# Substitutions in a minibinder against a Pseudomonas regulatory protein

The target was a regulatory protein from Pseudomonas, or possibly one domain of it.

Target sequence: MLEMNPSSEIKQRVDDLYSAACKHGTTYEAVVHSTFCDSMLDEFSDQESDKPAFAYARETYGYQTQEELRATQAEDWDNGVCSHGLDSMTCPAGCFEQD

Starting minibinder, 85 residues: SIPRLTAMTLSAVAETINLIRSIKELPEKAKERAIRELEAVARRVLLLAASPDSSEEVLQNYLDYVNELHARMKRQKIKLKRANQ

The two are predicted to dock like this:
């Protein structure tokens, strides 16, 4: 059975999506990450034929499915982590409403 | 310039990580999250700086972000030291 080896074209397409997410107007990792994960679904619609792209995205950029993202965000919320992925004591945006 | 902004940002990341580690009263999970955030910024800045269509504006945004996080951590250090007096 062949390993999931993306073509150079597929790697470039995924790399371009990540680069675009990094150039988005906010620099918070959680926002960059969710932007990237969303953009993958816009670019690659056929899960079976696009498996190498998603495998590459997961290995290289930590791609998460929408279900995985939602679970992570829910856990963060329960632990006092804001939508920017930071604790109330460290987030420069002041996301903690109870201050 | 792109190389100058990159160097400034990476230096600010390192300084801010050191500042975070110096705040003994800050919960360890909060330190871990903030350091992880700064490490991710460093990786993205290096990626962007190597790009042939690099933008000084984008890199300046990253530097500004690190400086904002640094300022937040300085305020937290003062606040937590006062709470321990």
């Amino acid at each position: 059975m062949l390993e999931m080896n993306p073509s150079s074209e597929i790697k470039q397409r995924v790399d371009d999506l990540y680069s675009a997410a990094c150039k988005h107007g906010t620099t918070y990792e959680a926002v960059v990450h969710s932007t990237f994960c969303d953009s993958m679904l816009d670019e690659f619609s056929d899960q079976e034929s696009d498996k190498p792209a998603f495998a590459y995205a997961r290995e290289t950029y930590g791609y998460q499915t929408q279900e995985e993202l939602r679970a992570t965000q829910a856990e963060d919320w329960d632990n006092g982590v804001c939508s920017h992925g930071l604790d109330s004591m460290t987030c420069p945006a002041g996301c903690f409403e109870q201050d | 310039s792109i190389p100058r902004l990159t160097a400034m940002t990476l230096s600010a990341v390192a300084e801010t990580i050191n500042l975070i580690r110096s705040i003994k009263e800050l919960p360890e999970k909060a330190k871990e999250r903030a350091i992880r955030e700064l490490e991710a910024v460093a990786r993205r800045v290096l990626l962007l700086a190597a790009s042939p269509d690099s933008s000084e504006e984008v890199l300046q945004n990253y530097l500004d972000y690190v400086n904002e996080l640094h300022a937040r951590m300085k305020r937290q250090k003062i606040k937590l030291k006062r709470a321990n007096q």

Every structure and binding effect here was computed, so take each as a plausible estimate and not a measurement.

1. We begin with L26Y/E37K, made from the starting design, our first reference. Binder L26 lay in a loop against target M89 and T90, while E37, on helix 2, touched target Y28, E29 and L86 and hydrogen-bonded to the E29 backbone. This mutant was predicted to bind far worse and was dropped. It could not be placed reliably on the target, leaving no new contacts to inspect. Lysine cannot accept a hydrogen bond as glutamate does, which may explain the loss, but the tyrosine could share the blame.

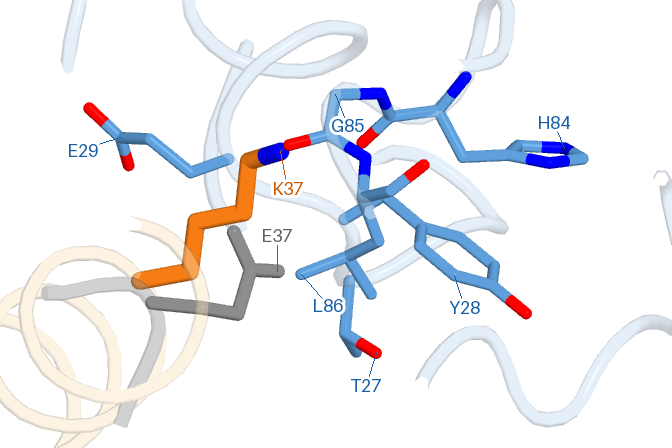
E37K, laid onto the starting design's pose, with the old side chain gray, the new one orange and target residues, including Y28, E29 and L86, blue. Each close-up shows one of several predicted models, with close polar atoms joined by dashes; the text counts only contacts that most of the models share.

2. Next came L69F, on helix 3, where the binder's leucine rested against target P92. The mutant ranked better and became the reference. Phenylalanine kept P92 and also reached target L86, although binder R72 lost touch with target T90. The larger ring probably covered this nonpolar patch more fully.

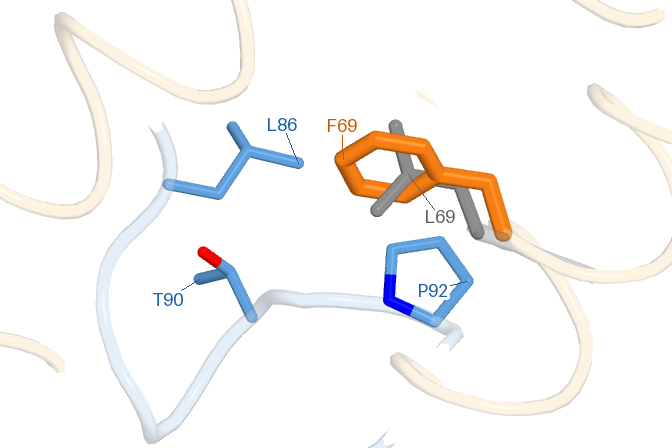
L69F beside target L86, T90 and P92.

3. R44I replaced a well-connected arginine on helix 2. It touched target Y18, C22 and V32, hydrogen-bonded to the T27 backbone and formed a salt bridge with E29. Predicted binding was about the same, and the reference stayed. Isoleucine retained only C22, while binder E37 lost target Y28 and sat near the like charge of E29. The contacts do not explain why so much could be lost at so little cost.

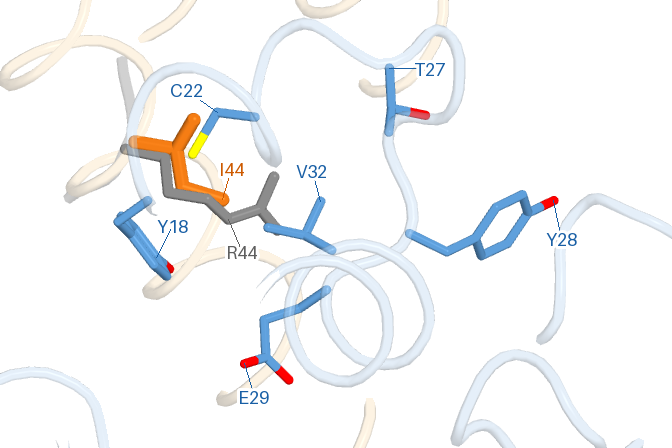
R44I among target Y18, C22, T27, E29 and V32.

4. With K29G, helix 2 of the binder gave up a lysine that only grazed target D87. The predicted effect was neutral, and the substitution was not kept. Glycine was similarly marginal to D87, suggesting that this position contributed little to the interface.

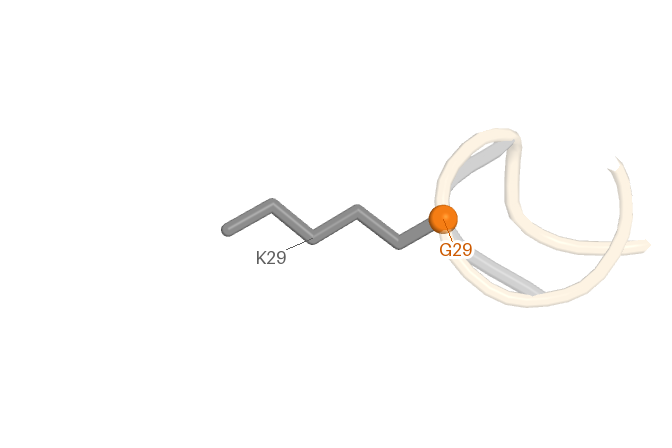
K29G, with no target residue near enough to be drawn.

5. D53Q changed a binder loop aspartate that formed a salt bridge with target K23. The mutant ranked about level with the reference, which remained in place. The uncharged glutamine merely brushed K23. Perhaps the bridge was worth little, as often happens where water competes for both charges.

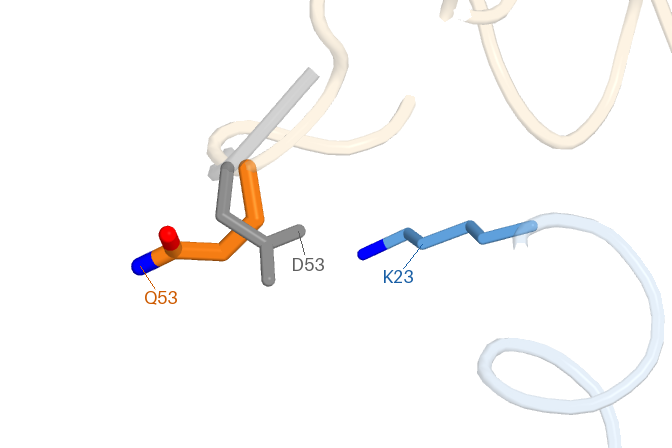
D53Q next to target K23.

6. In F69T, threonine replaced the binder's ring that spanned target L86 and P92. Predicted binding was far weaker, so F69 stayed. No dependable bound arrangement emerged. A short, polar side chain presumably left the patch uncovered, which fits the order at this position: phenylalanine, then leucine, then threonine.

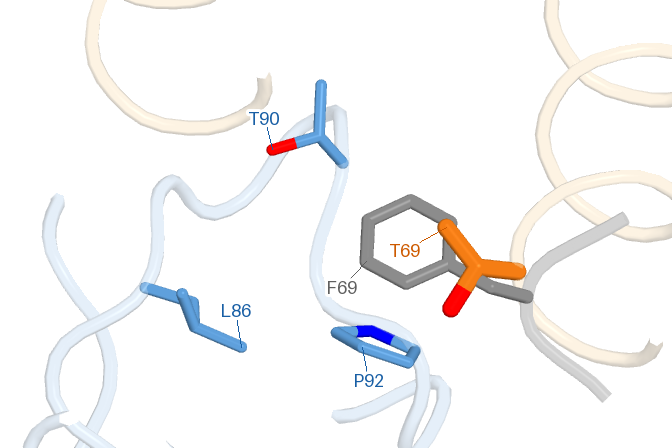
F69T with target L86, T90 and P92.

7. R44Y/V58L altered both the arginine that met target Y18, C22, T27, E29 and V32 and a helix 3 valine that leaned on target K23. The pair was expected to hurt greatly and was set aside. The prediction gave no trustworthy placement for the binder. Tyrosine may have fitted poorly, or the longer leucine may have crowded its neighbours, but the two effects could not be separated.

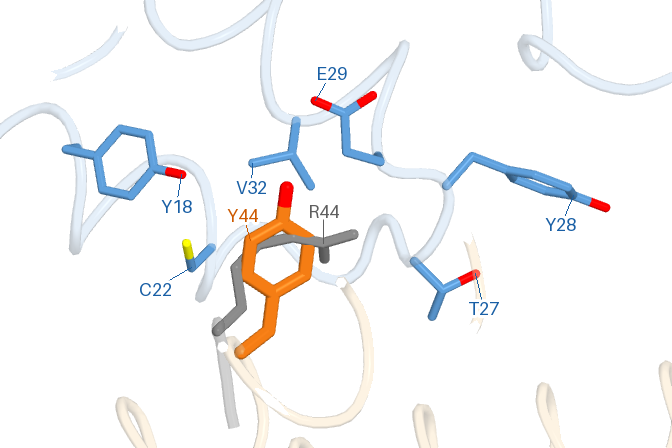
R44Y near target Y18, C22, T27, E29 and V32.

8. E37M/A40R changed adjacent turns of helix 2. Binder E37 held the target's E29 backbone and touched Y28 and L86, and A40 also sat against target E29. This mutant ranked far worse, leaving the reference unchanged. Its position on the target was uncertain. Arginine might seem a natural partner for E29, but any benefit could have been outweighed by its bulk or by the loss of the glutamate's hydrogen bond.

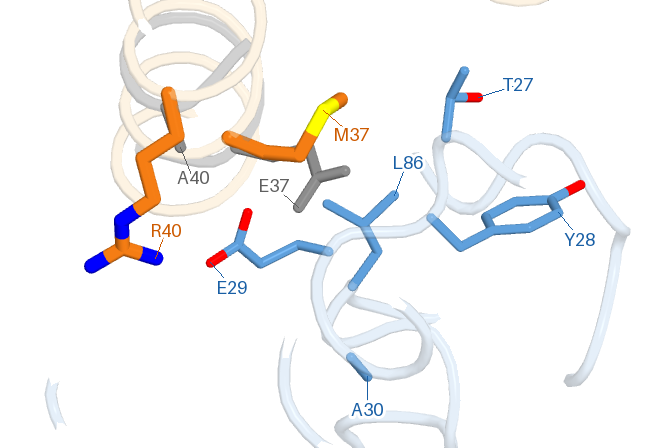
E37M/A40R beside target Y28, E29 and L86.

9. D53V/Q76H replaced the aspartate paired with target K23 and a helix 3 glutamine that touched target M89 and hydrogen-bonded to its backbone. The predicted effect was negative, and neither substitution was carried forward. Valine hardly reached K23, whereas histidine preserved the M89 interactions. Elsewhere, binder Y65 gained contact with target P92, and R72 with target E97. Since D53Q had shed the salt bridge harmlessly, the contacts offer no clear explanation, and either substitution might have been responsible.

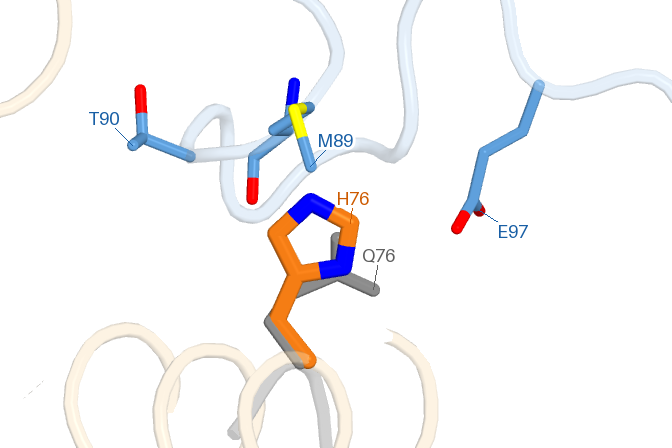
Q76H with target M89, T90 and E97.

10. E37T changed only the binder glutamate that lay against target Y28, E29 and L86 and bonded to the E29 backbone. It was predicted to bind far worse, and E37 was retained. No convincing complex was found. Threonine can form hydrogen bonds but was probably too short to reach the same partner. Here a change at position 37 was enough by itself to produce a large predicted loss.

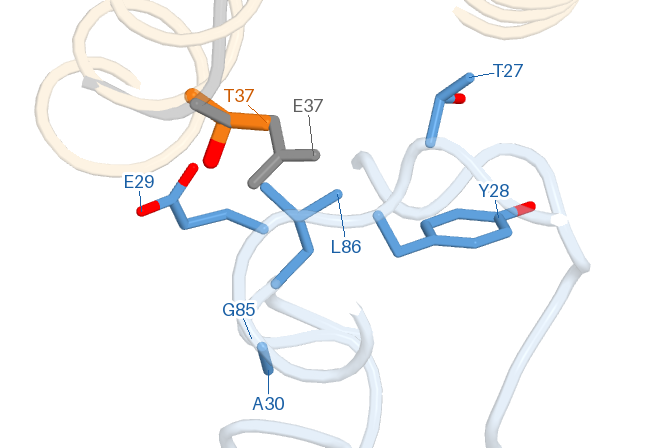
E37T among target Y28, E29, G85 and L86.

11. Y65I exchanged a helix 3 tyrosine that rested on target T27 and Y28. The mutant ranked far worse and was discarded. Isoleucine touched T27 alone. In addition, binder E37 lost target L86, and R72 lost its hydrogen bond to the target's S88 backbone. The short, branched side chain apparently could not replace the ring's broad surface, and nearby interactions may have loosened as a result.

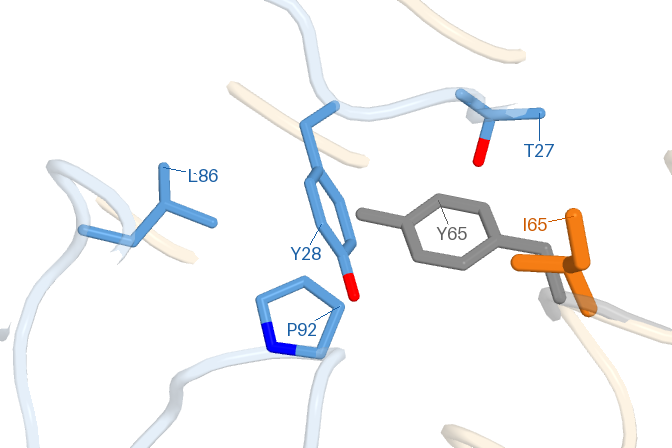
Y65I near target T27, Y28, L86 and P92.

12. R44F put phenylalanine in place of the binder arginine, with its contacts to target Y18, C22 and V32 and polar links to T27 and E29. Predicted binding was essentially unchanged, as was the reference. The ring lay against Y18, C22, E29 and V32 without those polar links. Binder R33 gained target D87 and L47 gained target S19, while E37 stopped nestling against target E29 but sat near its like charge. Together with R44I, this suggests that the arginine's polar interactions were dispensable.

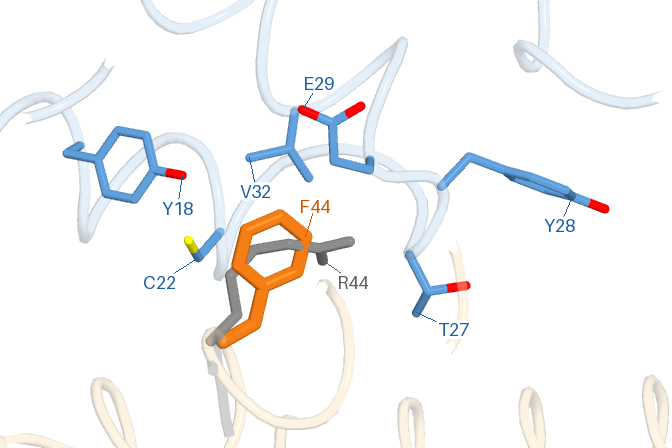
R44F with target Y18, C22, E29 and V32.

13. A30N changed a small helix 2 residue that touched target D87. This substitution was expected to help, and it joined L69F in the new reference. Asparagine hydrogen-bonded to D87 and reached target M89. Binder R33 also gained target L86, while P27 lost M89. The likely advantage was the amide, which can donate a hydrogen bond to an aspartate where alanine's methyl group cannot.

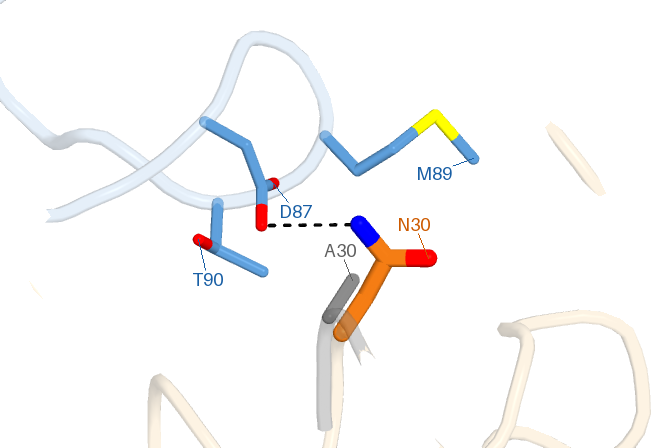
A30N beside target D87, M89 and T90.

14. S54T/R72H involved a loop serine with no lasting target contact and an arginine on helix 3. In the current reference, that arginine touched target P92 and E97, formed a salt bridge with E97 and hydrogen-bonded to the S88 backbone. Predicted binding was stronger, and both substitutions entered the reference. Histidine settled against target T90, C91 and P92 and hydrogen-bonded to the C91 backbone, while T54 only skimmed target K23. Binder P27 regained target M89 as N30 lost it. A compact ring may suit this target loop better than a long, flexible side chain, although R72H was never tested alone.

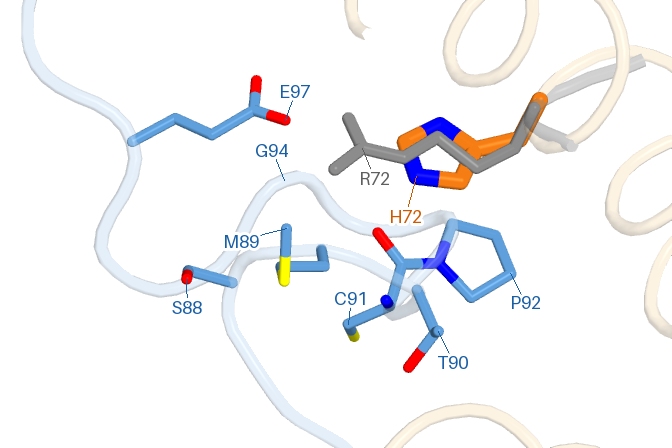
R72H among target S88, T90, C91, P92 and E97.

15. R44I was then made in the updated reference, where the arginine still engaged target Y18, C22, T27, E29 and V32. The mutant ranked about the same and was not adopted. Isoleucine again kept only C22, and binder E37 again lost target Y28 and lay near the charge of E29. A salt bridge that binder R33 had by then formed with target D87 also disappeared. The repeat supports the idea that a well-connected residue need not be essential.

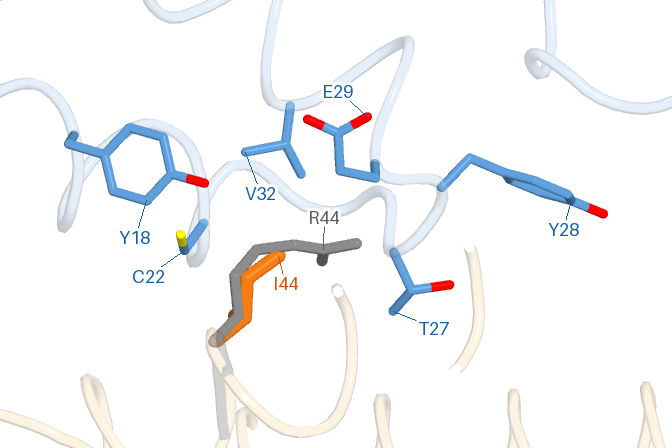
R44I with target Y18, C22, T27, E29 and V32.

16. T54D placed a negative charge in the binder loop, where threonine made only glancing contact with target K23. It was expected to make little difference, and T54 stayed. Aspartate found no steady partner on the target. Having a lysine nearby was evidently not enough to create a salt bridge, perhaps because this position lay too far toward the edge.

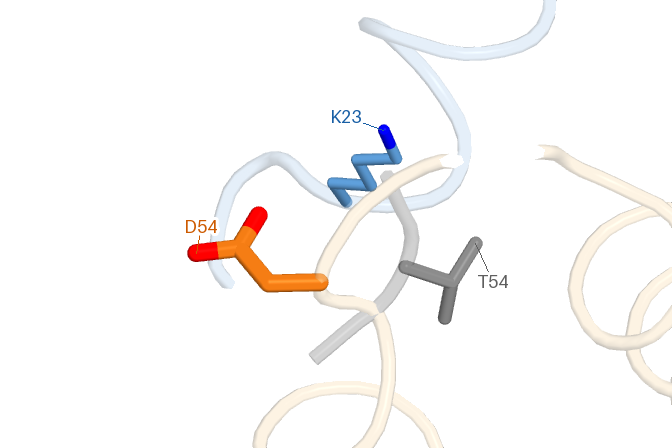
T54D near target K23.

17. Y65M substituted methionine for the binder tyrosine lying on target T27 and Y28. The mutant was predicted to bind worse, so the reference held. Methionine still touched both residues, and binder Y62 gained contact with target C22, so the list of partners does not account for the decline. Possibly methionine had the reach that isoleucine lacked, while neither offered the flat, rigid face of tyrosine.

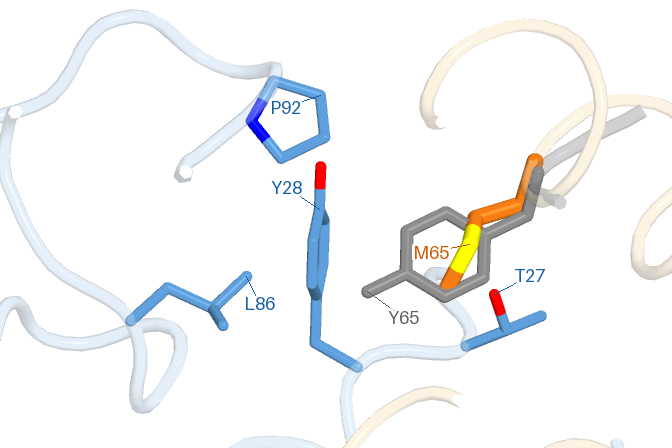
Y65M beside target T27, Y28, L86 and P92.

18. E37N put a shorter, neutral amide in place of the binder glutamate that touched target Y28, E29 and L86 and bonded to the E29 backbone. The predicted effect was strongly negative, and the glutamate stayed. Asparagine kept L86 but hydrogen-bonded to the target's G85 backbone instead, abandoning Y28 and E29. Binder R33 also lost its salt bridge with target D87. As with the other replacements here, the likely problem was the loss of a long side chain able to accept a hydrogen bond from E29.

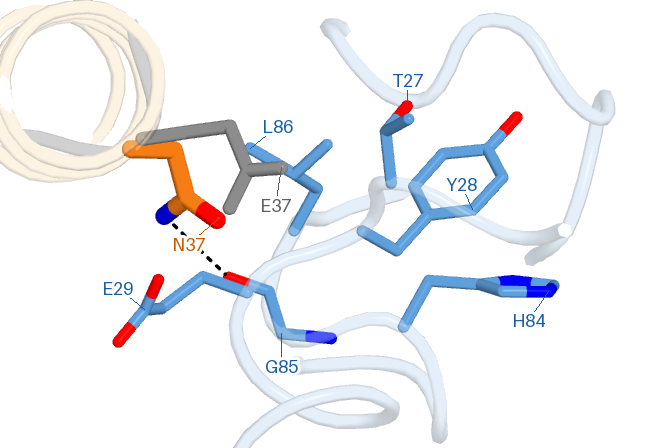
E37N among target Y28, E29, G85 and L86.

The best design overall was mutant 14, which carried A30N/S54T/L69F/R72H. It ranked far better than the start, and its interface was predicted with confidence.

Final sequence: SIPRLTAMTLSAVAETINLIRSIKELPEKNKERAIRELEAVARRVLLLAASPDTSEEVLQNYLDYVNEFHAHMKRQKIKLKRANQ

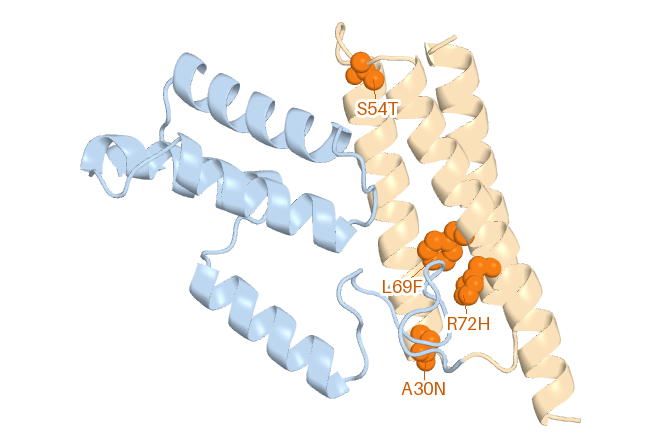
The whole final complex, with the target pale blue, the binder pale orange and the side chains of A30N/S54T/L69F/R72H as orange spheres.

So what did this target want from a binder? The predictions pointed most clearly to binder positions 37, 65 and 69. They favored glutamate at 37, reaching the target's E29 backbone, tyrosine at 65 against target T27 and Y28, and a large hydrophobic ring at 69 across target L86 and P92. They also favored asparagine at 30 as a hydrogen-bond partner for target D87. Histidine at 72, against target T90 to P92, was favored too, though its introduction came together with S54T.

Other binder positions looked more forgiving. Position 44 accepted isoleucine or phenylalanine, 29 glycine, 53 glutamine and 54 aspartate, all with little predicted change. The predictions argued against shortening the side chain at 37 or giving up its carboxylate, removing the ring at 65, and putting a small polar residue at 69. They also disfavored R44Y/V58L and D53V/Q76H as pairs. Overall, they favored aromatic packing and well-placed hydrogen bonds, and depended little on the salt bridges to target K23 and E29.